User: The target is a PqqD family protein from Bacillaceae: MAIKINKHIIFHEEKNESMLINFVDNYMIGLDQVSTLIWKELMKDRDEIEIINYLAEKYQEDKKLLYKDVKEFLNDLEQAGVIKK

The starting nanobody is: QVQLVESGGGSVQAGGSLRLSCAASGRTFSLNAMAWFRQAPGKERENVAVIKLRQGIRYYAESVKGRFTISRDNAKNTVYLQMNSLKPEDTAVYYCAAKEDPDLDFRKPANYDYWGQGTQVTVSS

Predicted structure:
């Protein structure tokens, strides 16, 4: 897995949510609690499998559903230009 | 089928606030995202904000970042756009839209399956 984070992204966390700000294109993405956890794992260079396993154990949730949600989240970030696969 | 009904538009002085509402009805369980778009006279329809209904990502275009907030009330199938610090440049018809396919780019209007009738927002200086 070779996910690269756009170097123009600023991460700002407040309480249990966060924001991603592109300081060149100036758009903003708000992340809820679960999405913030996924983003933090990406910043630690974790891959999709590691993230899914982490969330499944943390929330006692079905890995198949988490895989779908994580994949959709990463696709949204890629379409917005936040990451590159 | 899904029906979308906007409300909350109107006229306001620059610096003021408005809150738009979009009530969704019908087969709403199939929706992936809801969004606000706007169209000023002589301009193309542009994305303002998007909320992804499953994982809760909220996207804001550059022109409204920090001033507008998109949110939802799951109990009522309603999405809101809180518009603060309004500028004359925000004057437009605002449209609520909904999209089913999670694989299509959520910023592009062509990828949205359902549209509301539009509500006028006018910001005077």

Where do they meet?

Model: Every structure and binding effect here is computed, not measured. Numbering runs sequentially along each chain, without an antibody scheme. The binder's CDR2 and CDR3 face a target helix bearing acidic Asp69, Glu72 and Asp76, alongside Phe73, Gln79 and Ala80. Binder Arg58 and Tyr60 pair backbones with Gly30 and Met28 on a target strand.

User: Binder Gly56, in CDR2, grazes target Gly30 and Asp32. Characterise the effect of Gly56→His.

Model: Predicted binding suffers greatly. No reliable complex emerges, so contacts cannot explain why. The starting design remains the current lead.

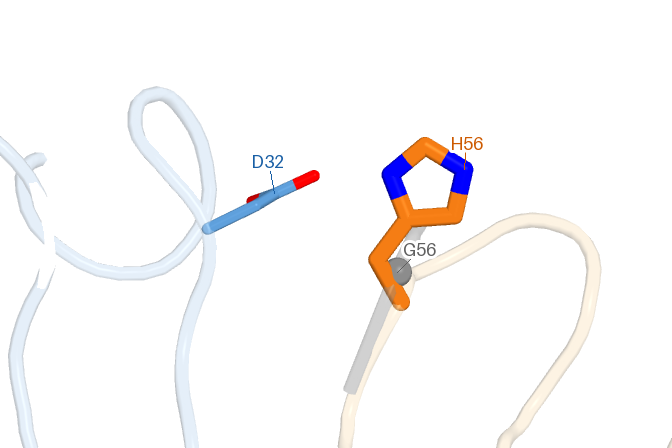
Gly56→His near target Asp32, with the old side chain gray, the new one orange and target residues blue. Only one of the repeated predictions is pictured each time, with dashes for its possible hydrogen bonds; the text goes by what most predictions agree on, which may be fewer bonds.

User: Phe29 in CDR1 has no lasting target contact, while Ile57 in CDR2 rests on target Phe73. Do Phe29→Ser and Ile57→Met together weaken the hold?

Model: No, the predicted hold becomes much firmer, and this becomes the current lead. Ser29 also stays clear, while Met57 reaches target Ile29, Phe73 and Asp76. A flexible hydrophobic chain may suit the space between strand and helix, but neither mutation is tested alone.

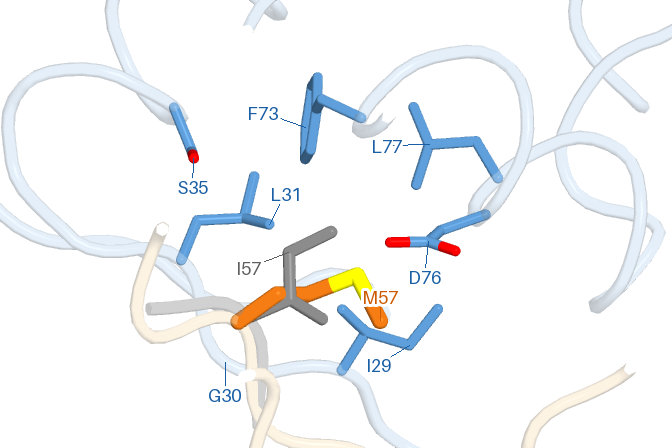
Ile57→Met among target Ile29, Phe73, Asp76 and Leu77.

User: Binder Asn32, in CDR1, hydrogen-bonds to target Glu72, and Lys52 in CDR2 forms salt bridges with Glu72 and Asp76. Is Asn32→Leu with Lys52→Arg deleterious?

Model: Yes, severely so in the prediction, which finds no convincing pose. Leucine cannot make that hydrogen bond, and arginine keeps the charge but adds bulk; either could be responsible.

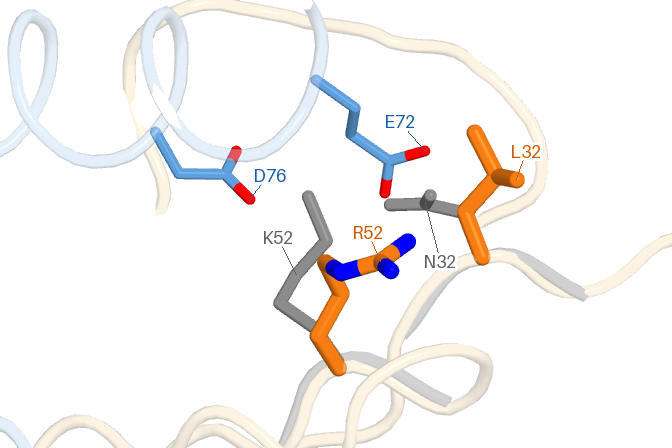
Lys52→Arg and Asn32→Leu overlaid on the lead's pose, near target Glu72 and Asp76.

User: Met57 touches target Ile29, Phe73 and Asp76. Arg58 pairs with Gly30 and forms a salt bridge with Glu17. Would Met57→Ile plus Arg58→Met compromise the hold?

Model: Unlikely; the predicted hold stays about the same, and the lead stands. Ile57 loses target Ile29. Met58 gives up the salt bridge but keeps the backbone pairing and lies against target Gly30, Leu31 and Asp32, so gains may offset losses.

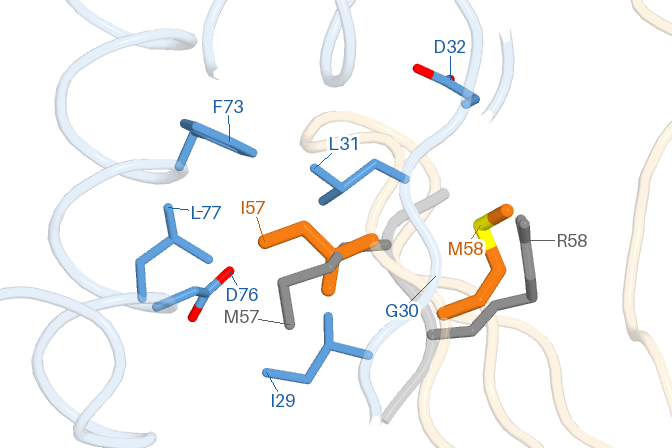
Arg58→Met and Met57→Ile beside target Ile29, Gly30, Leu31, Asp32 and Phe73.

User: Phe106 in CDR3 lies against target Asp76. Determine whether Phe106→Pro retains, exceeds or falls short of the lead's binding.

Model: It is predicted to fall far short. Pro106 only brushes target Gln79, and binder Lys52 loses its salt bridge to Glu72. Removing the aromatic ring, or constraining the backbone, probably unsettles the fit against the helix.

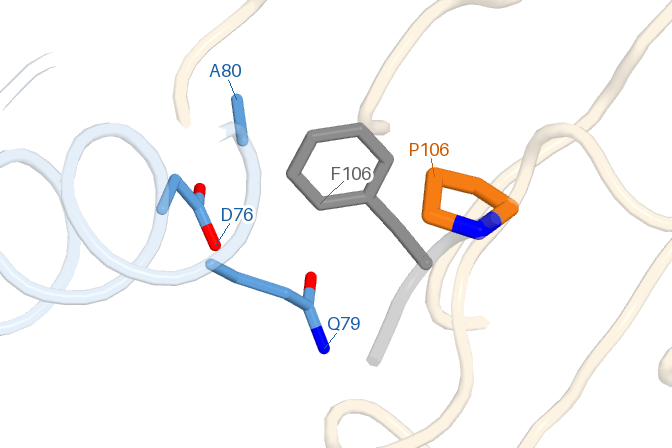
Phe106→Pro near target Asp76, Gln79 and Ala80.

User: Gln55 in CDR2 now only skims target Asp32, Ser35, Glu72 and Phe73. What effect does Gln55→Arg have?

Model: Predicted binding is essentially unaltered, so the lead stays. Arg55 forms a salt bridge with target Asp32 and touches Val34. The cost of immobilising a long, charged side chain may cancel the benefit.

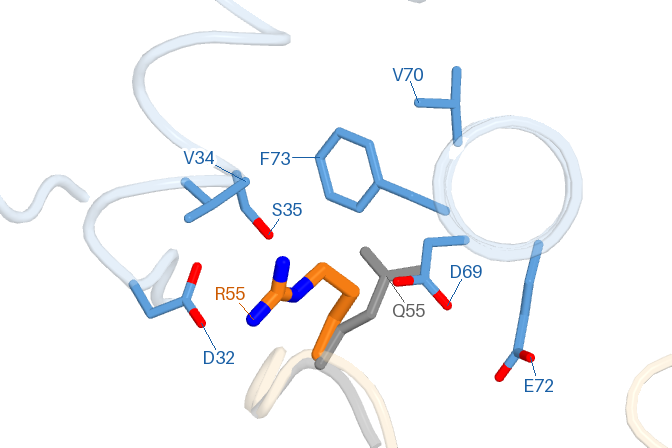
Gln55→Arg near target Asp32, Val34 and Ser35.

User: In CDR3, Asp103 makes a backbone hydrogen bond to target Gln79, and Phe106 touches Asp76. Do Asp103→Tyr and Phe106→His loosen the hold?

Model: Yes, the predicted hold is sharply reduced, with no dependable binding mode. Histidine may be too polar to replace the phenyl ring, or tyrosine too bulky; the pair cannot separate these explanations.

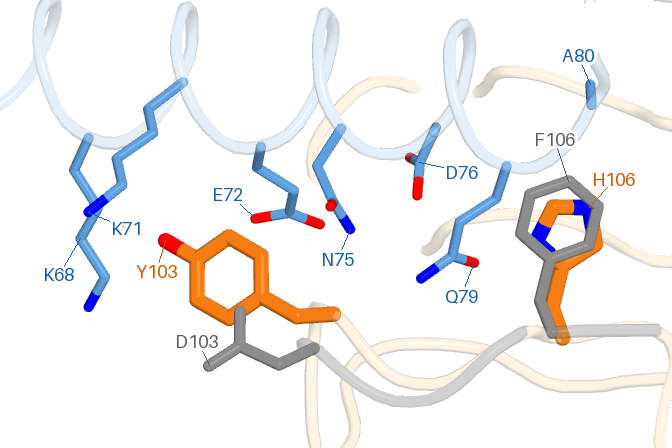
Asp103→Tyr and Phe106→His near target Asn75, Asp76, Gln79 and Ala80.

User: Met57 sits against target Ile29, Phe73 and Asp76. Is Met57→Phe deleterious?

Model: No, it is predicted to be neutral, and methionine stays. Phe57 touches the same residues, suggesting that this patch accepts hydrophobic side chains of different shapes.

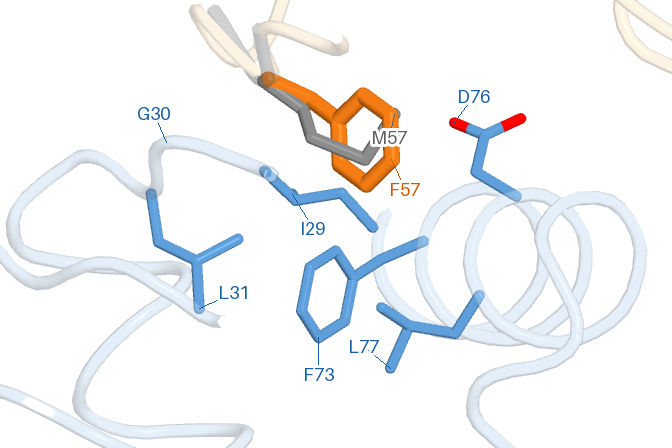
Met57→Phe among target Ile29, Phe73 and Asp76.

User: Lys52 bridges target Glu72 and Asp76, while Leu104 in CDR3 grazes Gln79. Would Lys52→Ser with Leu104→Phe compromise binding?

Model: Yes, heavily, according to the prediction, which yields no credible complex. Serine lacks the charge and reach to pair with those carboxylates. That is a plausible cause, though Phe104 may contribute.

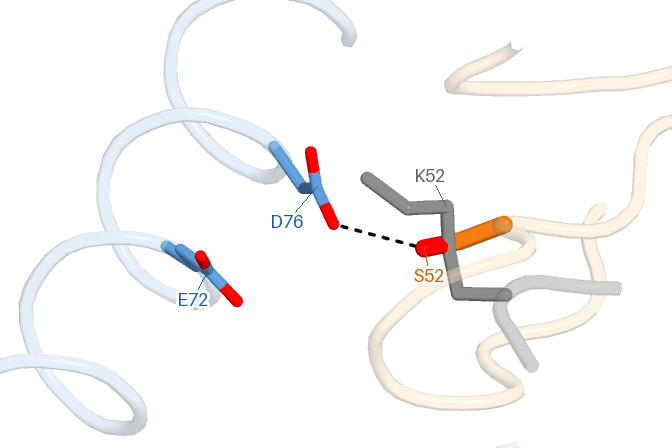
Lys52→Ser beside target Glu72 and Asp76.

User: Gln55 lightly touches target Asp32, Ser35, Glu72 and Phe73, and Phe106 rests on Asp76. How does Gln55→Arg plus Phe106→Arg compare with the current lead?

Model: Its predicted binding falls far short, without a settled pose. Arg55 alone is neutral on this lead, which implicates Arg106 or the combination. Nearby target acids apparently do not make positive charge useful everywhere.

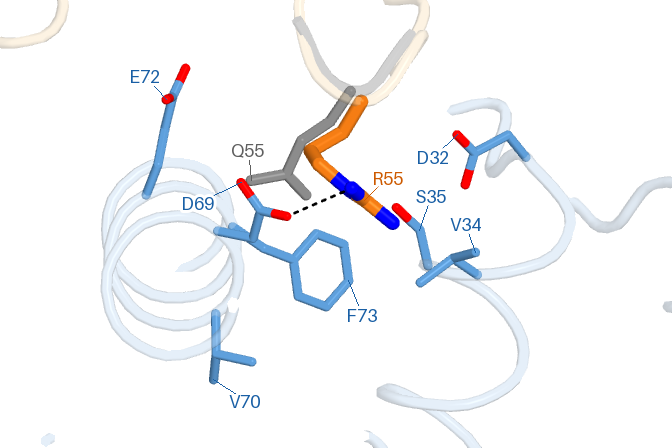
Gln55→Arg near target Asp32, Val34, Glu72 and Phe73.

User: Take the loosely engaged Gln55 again, and Asp103, whose backbone bonds to target Gln79. Characterise Gln55→Thr with Asp103→Thr.

Model: Predicted binding improves, making this the current lead. Thr55 nestles against target Glu72 and Phe73 and hydrogen-bonds to Asp76, while Thr103 just grazes Gln79. Binder Lys52 and Pro102 gain hydrogen bonds to Gln79, though binder Asn32 and Lys52 lose their bonds to Glu72. A compact hydroxyl-bearing residue at 55 may fit well, and removing Asp103 may ease repulsion from the acidic helix; the credit cannot be divided.

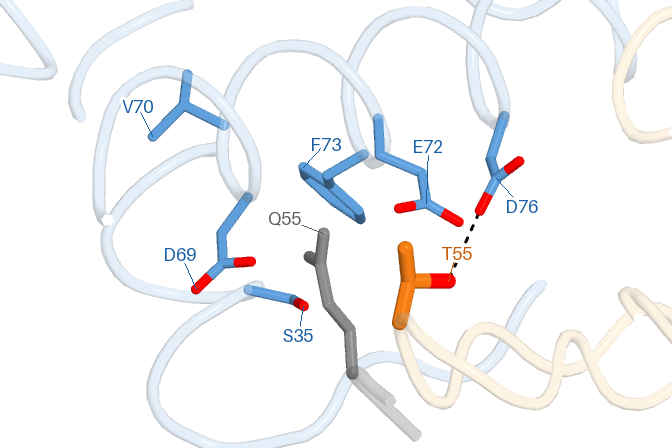
Gln55→Thr beside target Glu72, Phe73 and Asp76.

User: In this lead, Arg58 lies against target Gly30 and pairs with its backbone. Does Arg58→Glu reduce the hold?

Model: Yes, the predicted hold weakens. Glu58 preserves those contacts, but binder Lys52 loses its bond to target Gln79. Since the variant with neutral Met58 is tolerated, negative charge near target Glu17 and Asp32 is the likely problem.

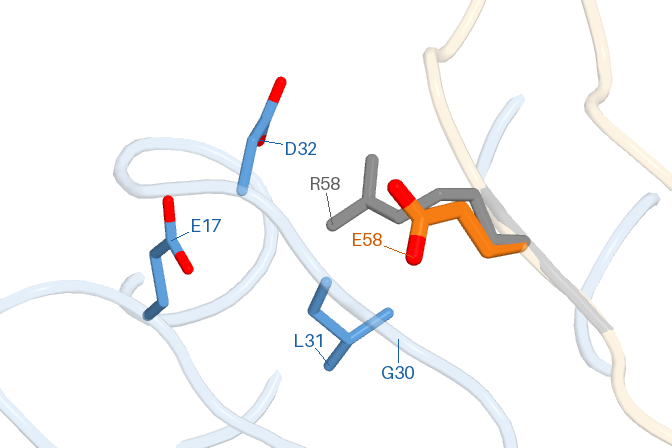
Arg58→Glu near target Glu17, Gly30 and Asp32.

User: Gly56 now brushes only target Gly30. Is Gly56→His deleterious on this lead?

Model: No, it is predicted to be advantageous, and this becomes the current lead. His56 hydrogen-bonds to target Asp32, and framework Glu62 gains a hydrogen bond to target Asn26. The same mutation fares very poorly in the starting design, so the intervening changes, perhaps neighbouring Thr55 and Met57, seem to let histidine fit.

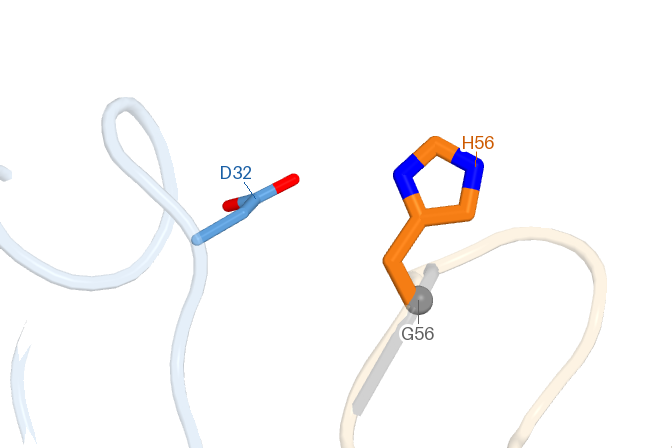
Gly56→His beside target Asp32.

User: His56 hydrogen-bonds to target Asp32, and the Leu104 backbone to Gln79. Would His56→Asn with Leu104→Ile compromise the hold?

Model: Unlikely; the predicted hold is much the same, and the lead is kept. Asn56 also bonds to target Asp32 and packs against it, while Ile104 only skims Gln79. Either hydrogen-bond donor appears to serve at 56.

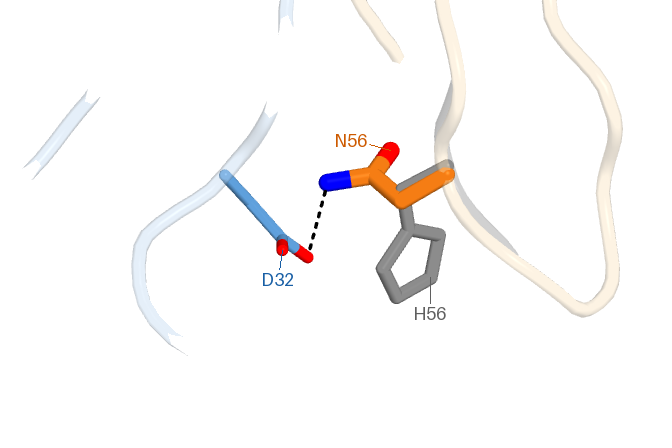
His56→Asn beside target Asp32.

User: Phe106 now covers target Gln79 and Ala80, and its CDR3 neighbour Arg107 hydrogen-bonds to their backbones. Does Phe106→Leu with Arg107→Ser retain, exceed or fall short of the lead's binding?

Model: The prediction puts it far short, with no trustworthy pose. Leucine offers less flat surface, and serine probably cannot reach those backbone groups. Either loss could release this end of the helix.

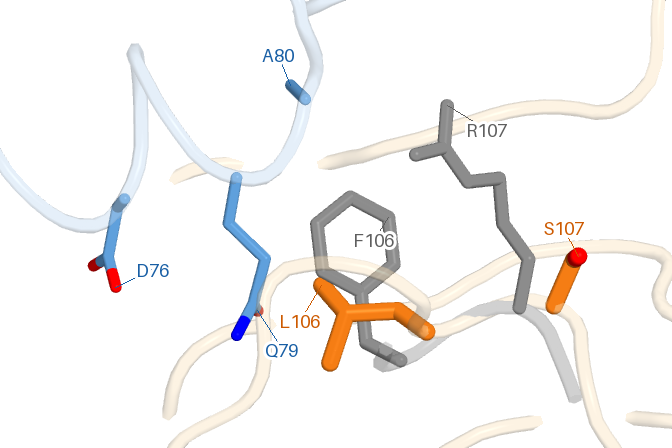
Phe106→Leu and Arg107→Ser overlaid on the lead's pose, near target Asp76, Gln79 and Ala80.

User: Pro102 in CDR3 bonds to target Gln79 through its backbone. What is the effect of Pro102→His?

Model: Predicted binding is about unchanged, and proline stays. His102 keeps that bond, which may explain why the side chain matters little. Binder Glu62 loses its hydrogen bond to target Asn26 without evident cost.

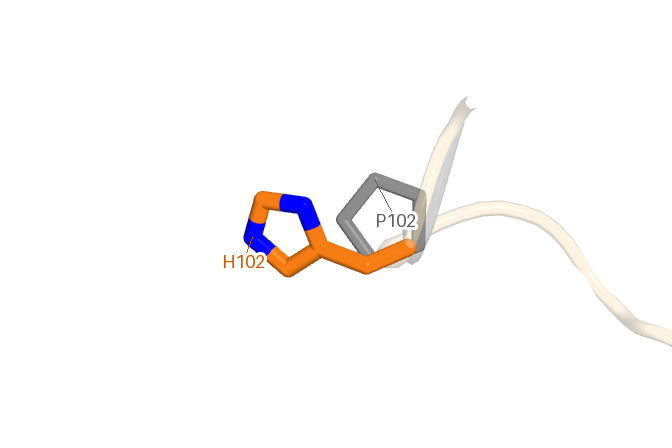
Pro102→His, with no target residue close enough to be drawn.

User: Arg54 in CDR2 forms salt bridges with target Asp69 and Glu72, despite nearby Lys68, and His56 bonds to Asp32. Do Arg54→Trp and His56→Phe weaken the hold?

Model: Yes, the predicted hold is greatly reduced. Trp54 merely grazes target Glu72, and Phe56 hardly reaches Gly30 and Asp32. Both trade polar bonds to carboxylates for hydrophobic rings, which probably explains the loss, though their shares are unknown.

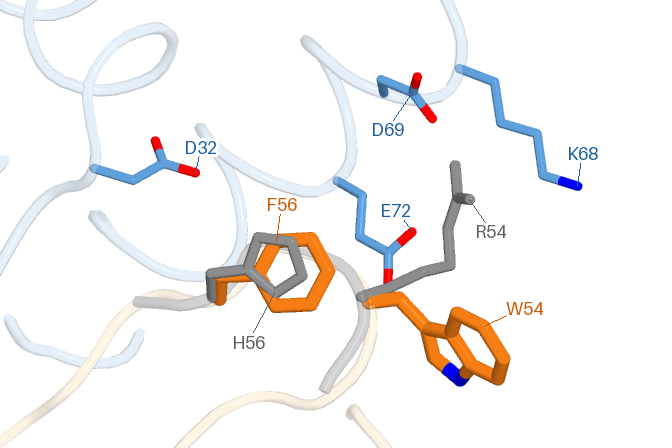
Arg54→Trp and His56→Phe near target Asp32, Lys68, Asp69 and Glu72.

User: Which design is best overall?

Model: The one carrying Phe29→Ser, Gln55→Thr, Gly56→His, Ile57→Met and Asp103→Thr. Its interface is confidently modelled, and its predicted binding is far better than the starting design's.

Its sequence is: QVQLVESGGGSVQAGGSLRLSCAASGRTSSLNAMAWFRQAPGKERENVAVIKLRTHMRYYAESVKGRFTISRDNAKNTVYLQMNSLKPEDTAVYYCAAKEDPTLDFRKPANYDYWGQGTQVTVSS

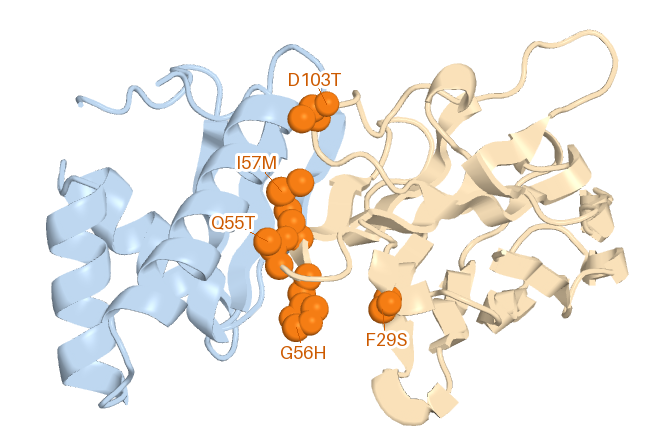
The whole final complex, with the target pale blue, the binder pale orange and side chains that differ from the start as orange spheres.

User: What does this target want from a binder?

Model: The predictions favor a CDR2 that complements the target's acids: Lys52 against Asp76, Arg54 against Asp69 and Glu72, a compact Thr55 bonding to Asp76, and a donor such as histidine or asparagine at 56 for Asp32, provided the surrounding sequence accommodates it. Binder position 57 suits a hydrophobic side chain, such as methionine or phenylalanine, near target Ile29. Binder 58 and 60 maintain backbone pairing with the target strand.

In CDR3, they favor backbone bonds to target Gln79, with latitude in the side chains at 102 and 104, and keeping Phe106 and Arg107 against target Gln79 and Ala80.

They disfavor negative charge at 58 and proline at 106. Other replacements of Phe106, changes to Lys52 or Arg107, and hydrophobic rings at 54 and 56 also look risky, although that evidence comes only from paired mutations.